Side-chain replacements in a minibinder against tagatose-6-phosphate kinase

The starting design is a 72-residue minibinder that lays two helices across strands and loops of a tagatose-6-phosphate kinase from the Terrabacteria group. All structures here are computed, so every effect on binding is a prediction rather than a measurement.

Target: MIYTVTFNPSLDYIVSVDDFMLGRVNRTRTEIIYPGGKGINVSMVLKNLGHDSHALGFMAGFTGQEIVRLLDEWGVQSDFIRVEQGISRINVKLRSNEESEINGQGPAIAEEHIRQLYQQLDRLEDGDVLVLAGSIPDVMPDDIYMDIMKHLSSKKLHIIVDATRDLLVNVLPYHPFLIKPNNHELGEVFGVELEDKEEVFTYAAKLQERGARNVLVSMAGDGAVLLTEDGQRFESMPPKGKVVNSVGAGDSMVAGFLAGYMEEHDYAKAFYMGLCAGSASAFSEELATRDEVLALMHSIGR

Starting binder: SNDEGLTPDERRRKNQERARPAIGMFEILRQRARAAGDTAKADWYKQLIMAMLEQLFGLDAARQYAEMVARE

In silico complex, binder last:
């Protein structure tokens, strides 16, 4: 079973308006409402690719109920922990001559709620997949991903960590199955700028020495590289296309990698499905669809 | 975004400034739904506005809005 954790999910309201003007009557062109969060995006793309998952995390109030309802409509099972006070955050994205964002804050998460999450995670079984993706709320400890992995260390799990800085570095000794930095995030760990794929492989190997099993490095217009736990190296330019919306591309890459890996444990299929899912998402206003991913894989001979 | 380097208080104030026009837009949409007799849609926008007010301006702001709507 695949589990995703989103500590601070959002209700994303995307509205397009011609010539937005303060204090005037504005007519909307389009209104789109999504459940938001990196783990949620992974679960949604996995569903599009024909894989079930359980979305875990924290939710509160009306907006939390809407997030759960929208996930159910998408066909994603969820088991969010209810926080009694506050609401799940709302993000408003106004698209006009320029794009404006209004980002809210989520509910306060108490230690009792963290204990409930650990009780849910205690029910994971050997061979299960756990995705820990995104930043954590300011009130959470900087080492929460490490603490989760340490807590689960007696279980044989495939844990994916998509994080940056200390949140990423701290988990390495606990042997994440996959980490997915971009080349800038990888370079940041070592205080270098990485644009050359051979250098990227060198520093990906340094993360393996620190404990990571597989290292997938996204490189935007330069594609991606994968250094596997058994020493295989994969690299590719991206499929052809025009970037429309890069939001969720990294999450789509994680989902594509998992979808490609799950049947035969094939790292080549995982790499190319990840690359094409990330690209499909970047080339679309919405998260990657199965047909888009398969078309892009075909376009690069896969 | 242009929010990098802001203190928590500066970020909060910017979010409140950006949110006022969006709340105003949602109130217009609520009134249109109300005038059209679409009470379910009007209530949905009411709840959205209350959630935004609570998140950005506090629970008292959301309650004051709810009281105003109840007097309609």
């Amino acid at each position: 079973m695949i589990y995703t954790v989103t500590f601070n999910p959002s209700l994303d309201y995307i509205v397009s308006v011609d010539d937005f003007m303060l204090g005037r009557v504005n007519r909307t062109r389009t209104e789109i409402i999504y459940p938001g969060g990196k783990g949620i995006n992974v679960s949604m793309v996995l569903k599009n690719l024909g894989h079930d998952s359980h979305a875990l995390g924290f939710m509160a109030g009306f907006t939390g109920q809407e997030i759960v309802r929208l996930l159910d409509e998408w066909g994603v099972q969820s088991d969010f922990i209810r926080v009694e006070q506050g609401i799940s955050r709302i993000n408003v994205k106004l698209r006009s001559n320029e794009e404006s964002e209004i980002n809210g804050q989520g509910p306060a998460i108490a230690e009792e709620h963290i204990r409930q999450l650990y009780q849910q995670l205690d029910r994971l079984e050997d061979g299960d997949v756990l995705v820990l993706a995104g930043s954590i709320p300011d009130v959470m400890p900087d080492d929460i991903y490490m603490d989760i992995m340490k807590h689960l260390s007696s279980k044989k799990l495939h844990i994916i960590v998509d994080a940056t800085r200390d949140l990423l570095v701290n988990v390495l000794p606990y042997h994440p199955f996959l980490i997915k930095p971009n080349n800038h995030e990888l370079g940041e760990v070592f205080g270098v700028e990485l644009e050359d794929k051979e250098e990227v492989f060198t520093y990906a190997a340094k993360l393996q020495e620190r404990g990571a099993r597989n290292v997938l490095v996204s490189m935007a217009g330069d594609g991606a590289v994968l250094l596997t736990e058994d020493g295989q190296r994969f690299e590719s330019m991206p499929p052809k296309g025009k970037v429309v919306n890069s939001v969720g591309a990294g999450d789509s890459m994680v989902a594509g990698f998992l979808a490609g890996y799950m049947e035969e444990h094939d790292y080549a299929k995982a790499f190319y499905m990840g690359l094409c899912a990330g690209s499909a998402s970047a080339f679309s206003e919405e998260l990657a669809t199965r047909d888009e991913v398969l078309a892009l894989m075909h376009s690069i001979g896969r | 975004s242009n929010d990098e380097g802001l203190t928590p208080d500066e970020r909060r104030r910017k979010n409140q400034e950006r949110a006022r026009p969006a709340i105003g837009m949602f109130e217009i949409l609520r009134q249109r739904a109300r005038a059209a007799g679409d009470t379910a849609k009007a209530d949905w926008y009411k709840q959205l506005i209350m959630a935004m007010l609570e998140q950005l301006f506090g629970l008292d702001a959301a309650r004051q809005y709810a009281e105003m709507v109840a007097r309609e």

On the binder's first helix, Arg18, Pro21, Met25 and Phe26 meet a largely nonpolar target surface that includes Ile102, Phe20, Val15 and Tyr13. On the second, binder Trp44, Leu48, Met52 and Gln55 run from target Phe62 past Ile90 to Gly104. Each round is compared with the baseline, the best design so far.

Round 1 changes leucine 56 to tryptophan on the second helix. With this replacement in place, predicted binding rises. Leucine only grazes target Ile102, whereas the broad indole ring rests against Ile102, Asn103 and Gly104. The added coverage probably outweighs losses elsewhere, including a hydrogen bond from binder Tyr45 to target Tyr13. Trp56 enters the baseline.

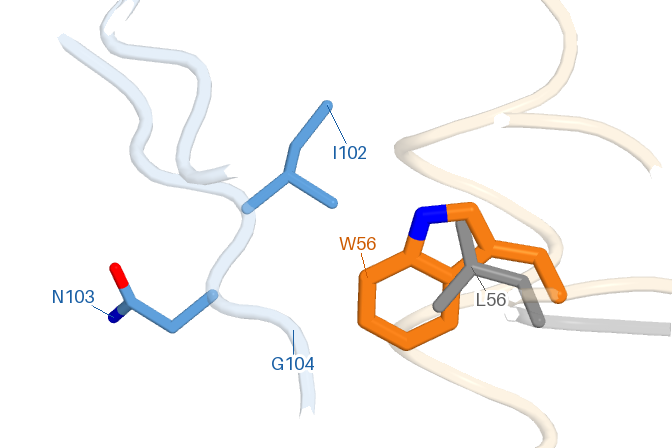
Leucine 56 (old side chain, gray) to tryptophan (new, orange), with target Ile102, Asn103 and Gly104 in blue. Each close-up shows one of several predicted models, with close polar atoms joined by dashes; the text counts only contacts that most of the models share.

Round 2 changes phenylalanine 26 to leucine on the first helix. Once this is done, the binder is predicted to hold the target about as before. Both side chains lie against target Tyr13, suggesting that this contact does not need an aromatic ring. The baseline keeps Phe26.

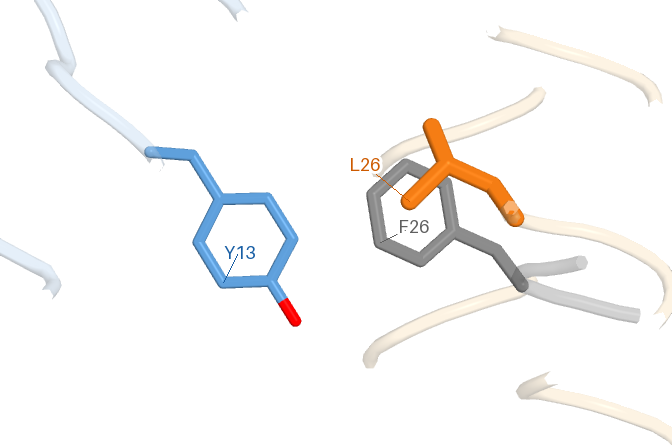
Phenylalanine 26 to leucine, beside target Tyr13.

Round 3 combines phenylalanine 26 to isoleucine with alanine 51 to leucine on the second helix. The variant loses much of its predicted affinity and cannot be placed reliably on the target. Binder Ala51 sits just within reach of target Phe62, Thr63, Ile87 and Ile90, where leucine may not fit, but Ile26 could also be responsible. Neither is kept.

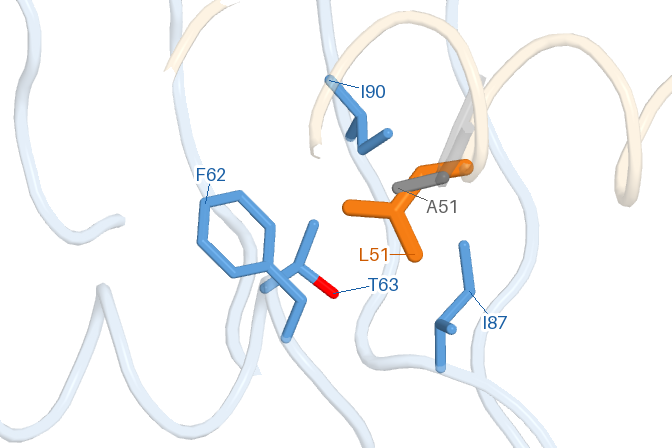
Alanine 51 to leucine, overlaid on the earlier design's pose, with target Phe62, Thr63, Ile87 and Ile90.

Round 4 changes proline 21 to isoleucine and glutamine 55 to valine, one on each helix. With both in place, modelled binding falls sharply, and the binder's position becomes uncertain. In the baseline, Pro21 touches target Phe20, while Gln55 meets target Ile87 and Gly104 and hydrogen-bonds to the backbone of Ile90. A valine side chain cannot make that bond, although its share of the loss is unknown. The baseline stands.

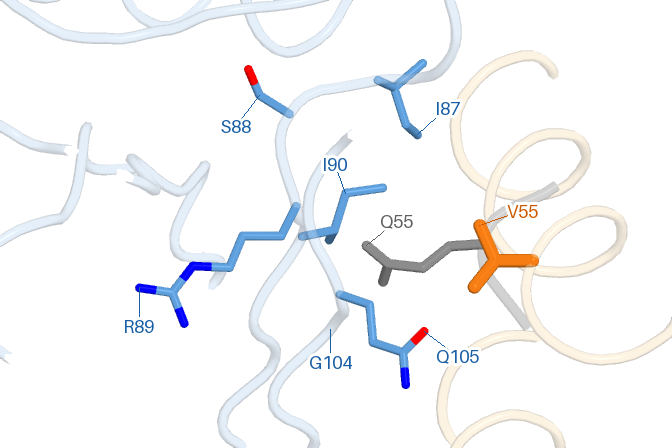
Glutamine 55 to valine, with target residues including Ile87, Ile90 and Gly104.

Round 5 changes alanine 22 to valine on the first helix. Once valine is introduced, the binder is predicted to bind far more tightly. Alanine only brushes target Phe20 and Ile102, while valine reaches target Val92, plausibly filling a nonpolar gap. Nearby contacts shift too: binder Pro21 gains target Leu22, and binder Met25 trades target Val15 for Val17 and Asn26. Val22 is carried forward.

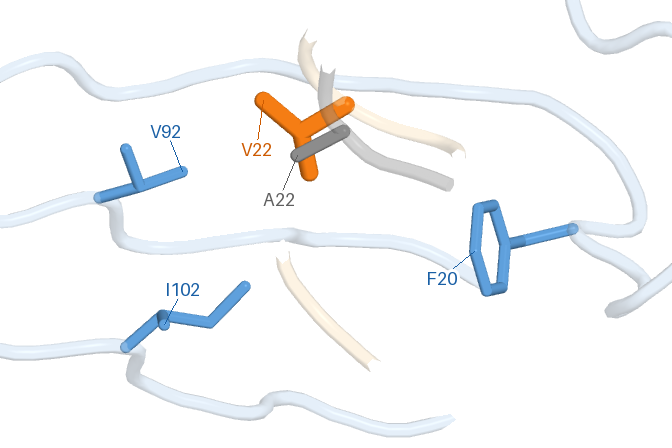
Alanine 22 to valine, among target Phe20, Val92 and Ile102.

Round 6 changes arginine 18 to histidine and leucine 29 to methionine, both on the first helix. This variant loses predicted affinity. Histidine still touches target Ile102 but lacks arginine's hydrogen bond to the backbone of target Glu101, while methionine meets target Glu31 as leucine does. The missing bond may contribute, but the two effects cannot be separated. Both replacements are dropped.

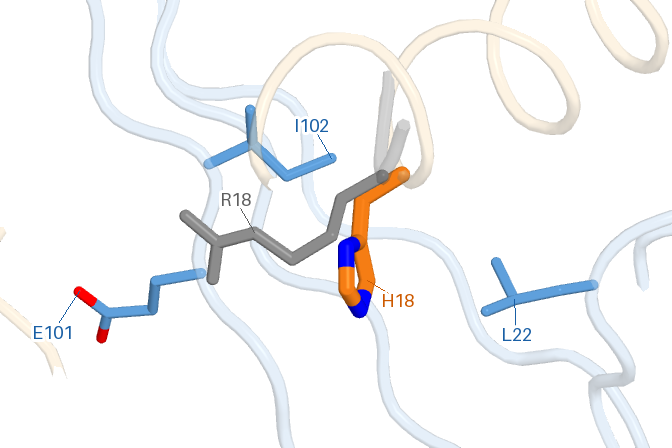
Arginine 18 to histidine, near target Leu22, Glu101 and Ile102.

Round 7 pairs methionine 25 to leucine on the first helix with tyrosine 45 to isoleucine on the second. With the pair in place, computed binding falls steeply. Leucine retains target Val17 and Phe20 and adds Val15, but gives up methionine's contacts with target loop residues Asn26 and Thr28. Tyrosine lightly touches target Tyr13 and Glu31, whereas isoleucine finds no lasting partner. Shorter reach at either site could be the cause, and neither replacement is retained.

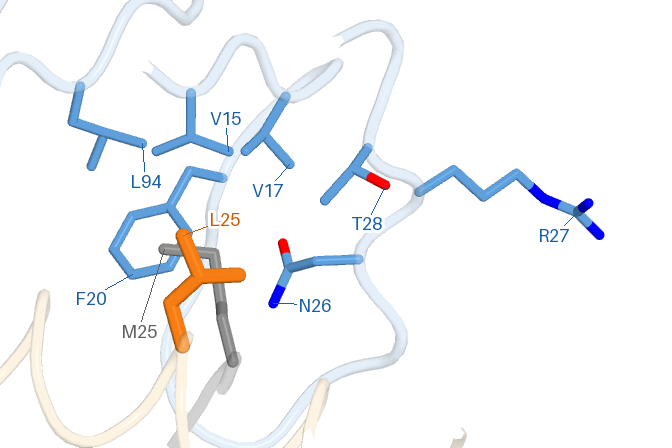
Methionine 25 to leucine, with target residues including Val15, Val17, Phe20, Asn26 and Thr28.

Round 8 changes tyrosine 45 to histidine. After this replacement, the binder is expected to bind much as before. The smaller ring keeps a glancing contact with target Tyr13 and loses one with Glu31, so little appears to be at stake. Tyr45 remains.

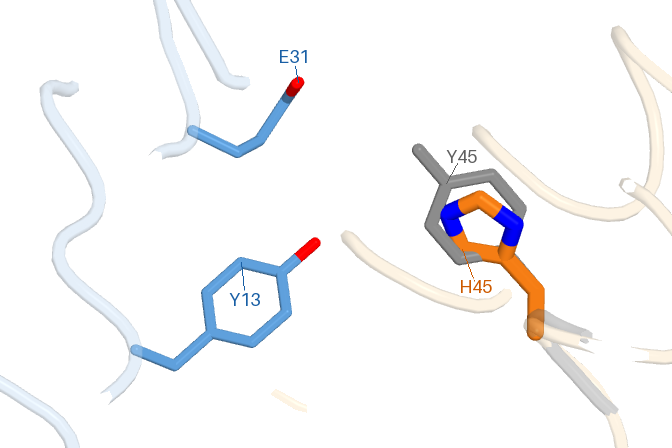
Tyrosine 45 to histidine, near target Tyr13 and Glu31.

Round 9 changes glutamate 17 to aspartate on the first helix. The variant roughly keeps its predicted affinity. Both acids only skim target Leu22, consistent with a position at the rim of the interface. The baseline keeps Glu17.

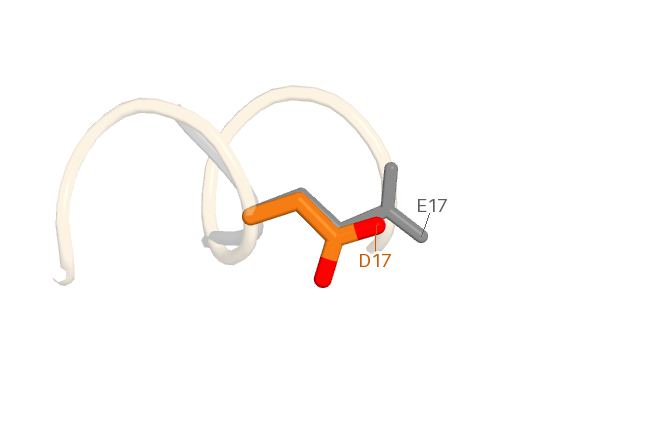
Glutamate 17 to aspartate, with no target residue close enough to draw.

Round 10 changes arginine 32 to tyrosine on the first helix. With tyrosine in place, predicted binding falls sharply. A like-charge pairing with target Arg27 gives way to a hydrogen bond, which looks favorable, while binder Arg18 loses its bond to the backbone of target Glu101. These contacts do not explain so large a loss. Arg32 stays.

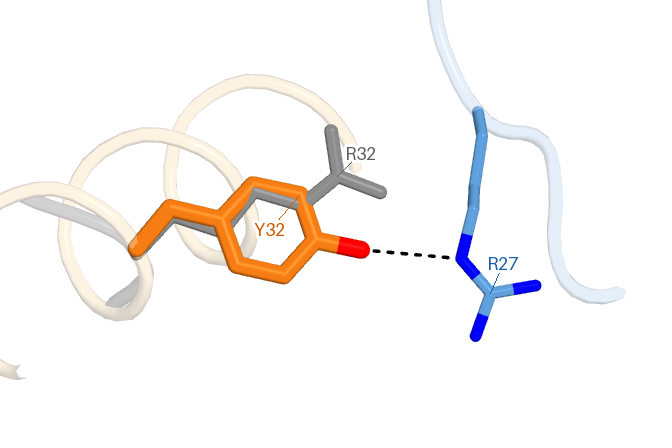
Arginine 32 to tyrosine, beside target Arg27.

Round 11 changes asparagine 15 to methionine on the first helix and alanine 51 to isoleucine on the second. Once both are introduced, the binder is predicted to bind far more loosely, with no dependable placement. Binder Asn15 rests on target Ile102 in the baseline, and altering that contact may matter. Crowding at binder position 51 would fit both this result and round 3, but neither isolates it. The baseline is unchanged.

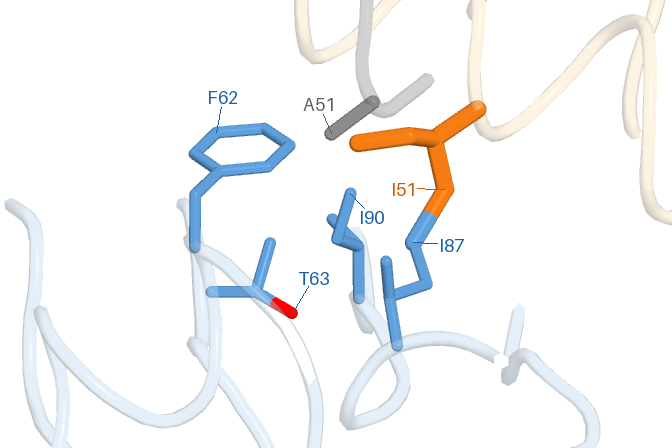
Alanine 51 to isoleucine, with target Phe62, Thr63, Ile87 and Ile90.

Round 12 changes methionine 25 to glutamine. The variant loses modelled affinity. Glutamine keeps target Asn26 and Thr28 and hydrogen-bonds to the Asn26 backbone, but no longer lies against target Val17 and Phe20. The polar amide apparently cannot make up for those nonpolar contacts, and Met25 is kept.

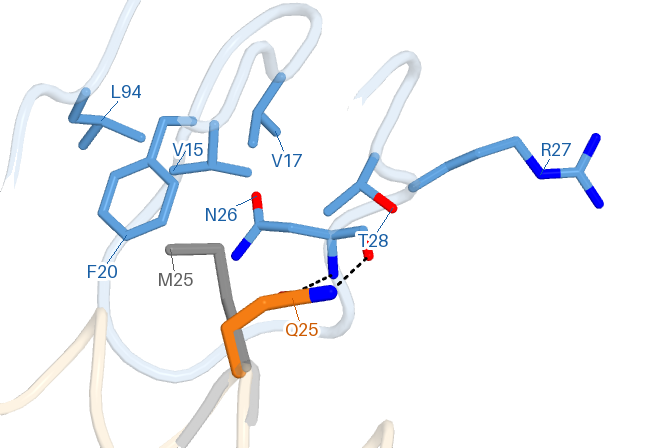
Methionine 25 to glutamine, with target residues including Val17, Phe20, Asn26 and Thr28.

Round 13 changes proline 21 to aspartate. With aspartate in place, predicted binding falls. The new residue keeps target Leu22 and hydrogen-bonds to the backbone of target Gly23, but loses Phe20. Binder Met25 and Phe26 also lose target Val17 and Val15, respectively. Despite gains along the second helix, a charge seems poorly suited to this hydrophobic patch. Pro21 remains.

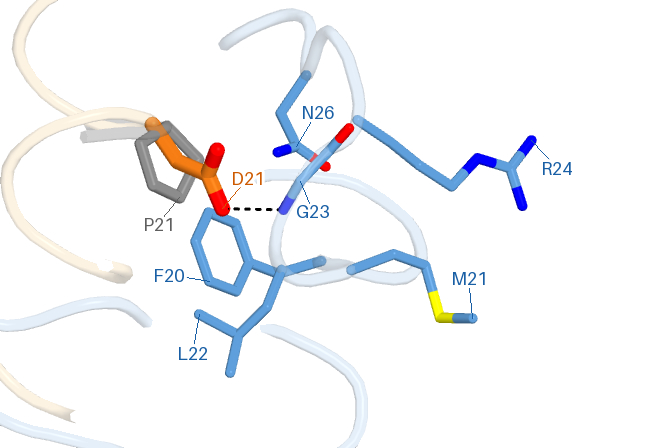
Proline 21 to aspartate, with target residues including Phe20, Leu22 and Gly23.

Round 14 changes asparagine 15 to valine. Once the replacement is made, the binder is expected to bind about as tightly as before. Valine makes less contact with target Ile102, but binder Val22 now meets that residue and binder Trp56 hydrogen-bonds to the backbone of target Asn103. These shifts may cancel. The baseline keeps Asn15.

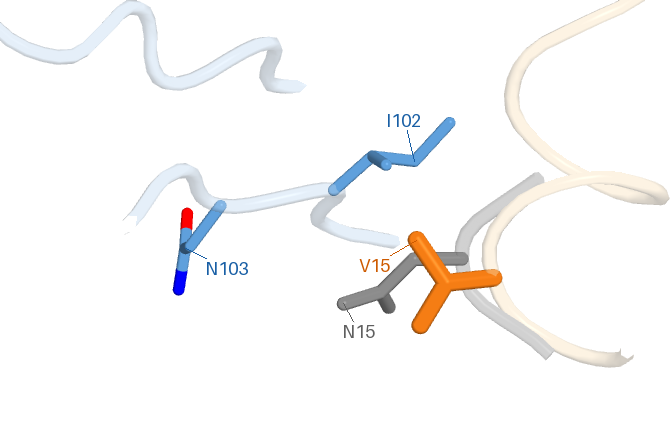
Asparagine 15 to valine, near target Ile102 and Asn103.

Round 15 changes arginine 18 to isoleucine and arginine 32 to aspartate. This variant gains predicted affinity. Isoleucine gives up the backbone bond to target Glu101, showing that bond to be dispensable here, and lies against target Ser100 as well as Ile102. Aspartate turns the like-charge pairing with target Arg27 into a salt bridge. Either or both could supply the gain, and they enter the baseline together.

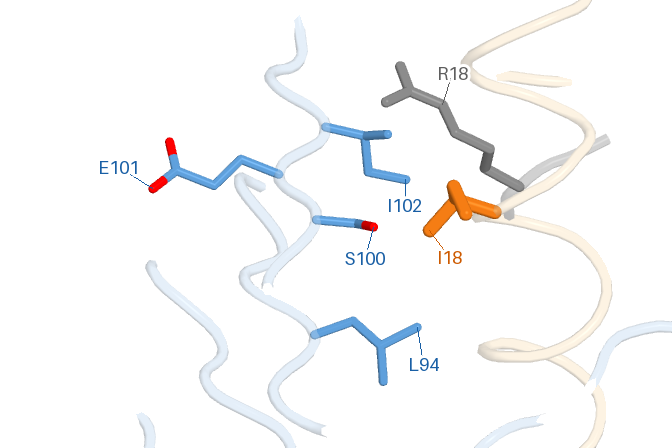
Arginine 18 to isoleucine, with target Leu94, Ser100, Glu101 and Ile102.

Round 16 changes glutamate 17 to lysine. With lysine in place, computed binding stays about level. Contact with target Leu22 remains marginal, which probably explains why even a reversed charge matters little. Glu17 stays.

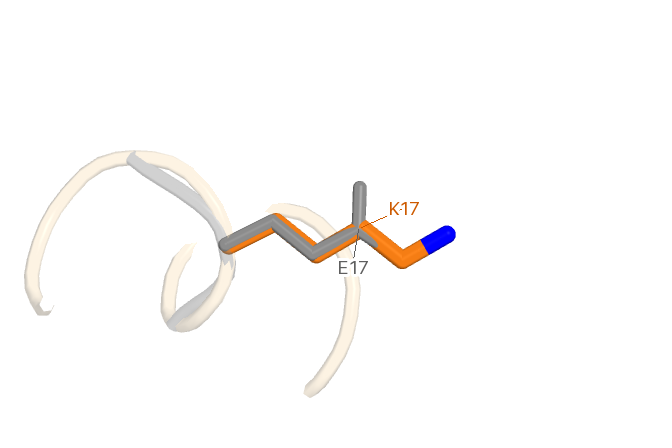
Glutamate 17 to lysine, with no target residue near enough to show.

The best design overall comes from round 15 and differs from the start at Ile18, Val22, Asp32 and Trp56. Its interface is modelled with confidence, and its predicted binding is far stronger than that of the start.

Final binder: SNDEGLTPDERRRKNQEIARPVIGMFEILRQDARAAGDTAKADWYKQLIMAMLEQWFGLDAARQYAEMVARE

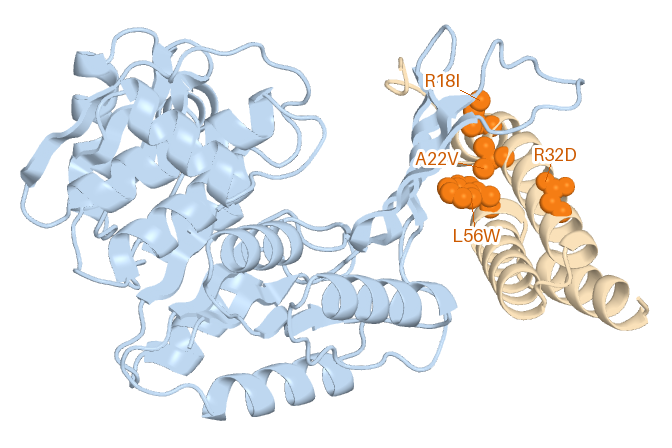
The final complex, with the target pale blue, the binder pale orange and the side chains that differ from the start as orange spheres.

Against this target, the predictions favor well-fitted nonpolar side chains around target Val92 and Ile102. The clearest support is for valine at binder position 22 and tryptophan at 56. Binder Pro21 and Met25 cover target Phe20 and Val17, and the polar replacements tried there fare worse despite new hydrogen bonds. Isoleucine at binder position 18 and aspartate at 32, the latter facing target Arg27, are favored as a pair, whereas tyrosine at 32 is best avoided.

More tentatively, because the evidence comes from paired replacements, the predictions favor keeping binder position 51 small and preserving the bond from Gln55 to the backbone of target Ile90. Binder Trp44, Leu48 and Met52 add nonpolar contact around target Phe62 and Ile90, though no round tests them. The binder has more latitude at position 17, and is predicted to tolerate valine at 15, leucine at 26 or histidine at 45.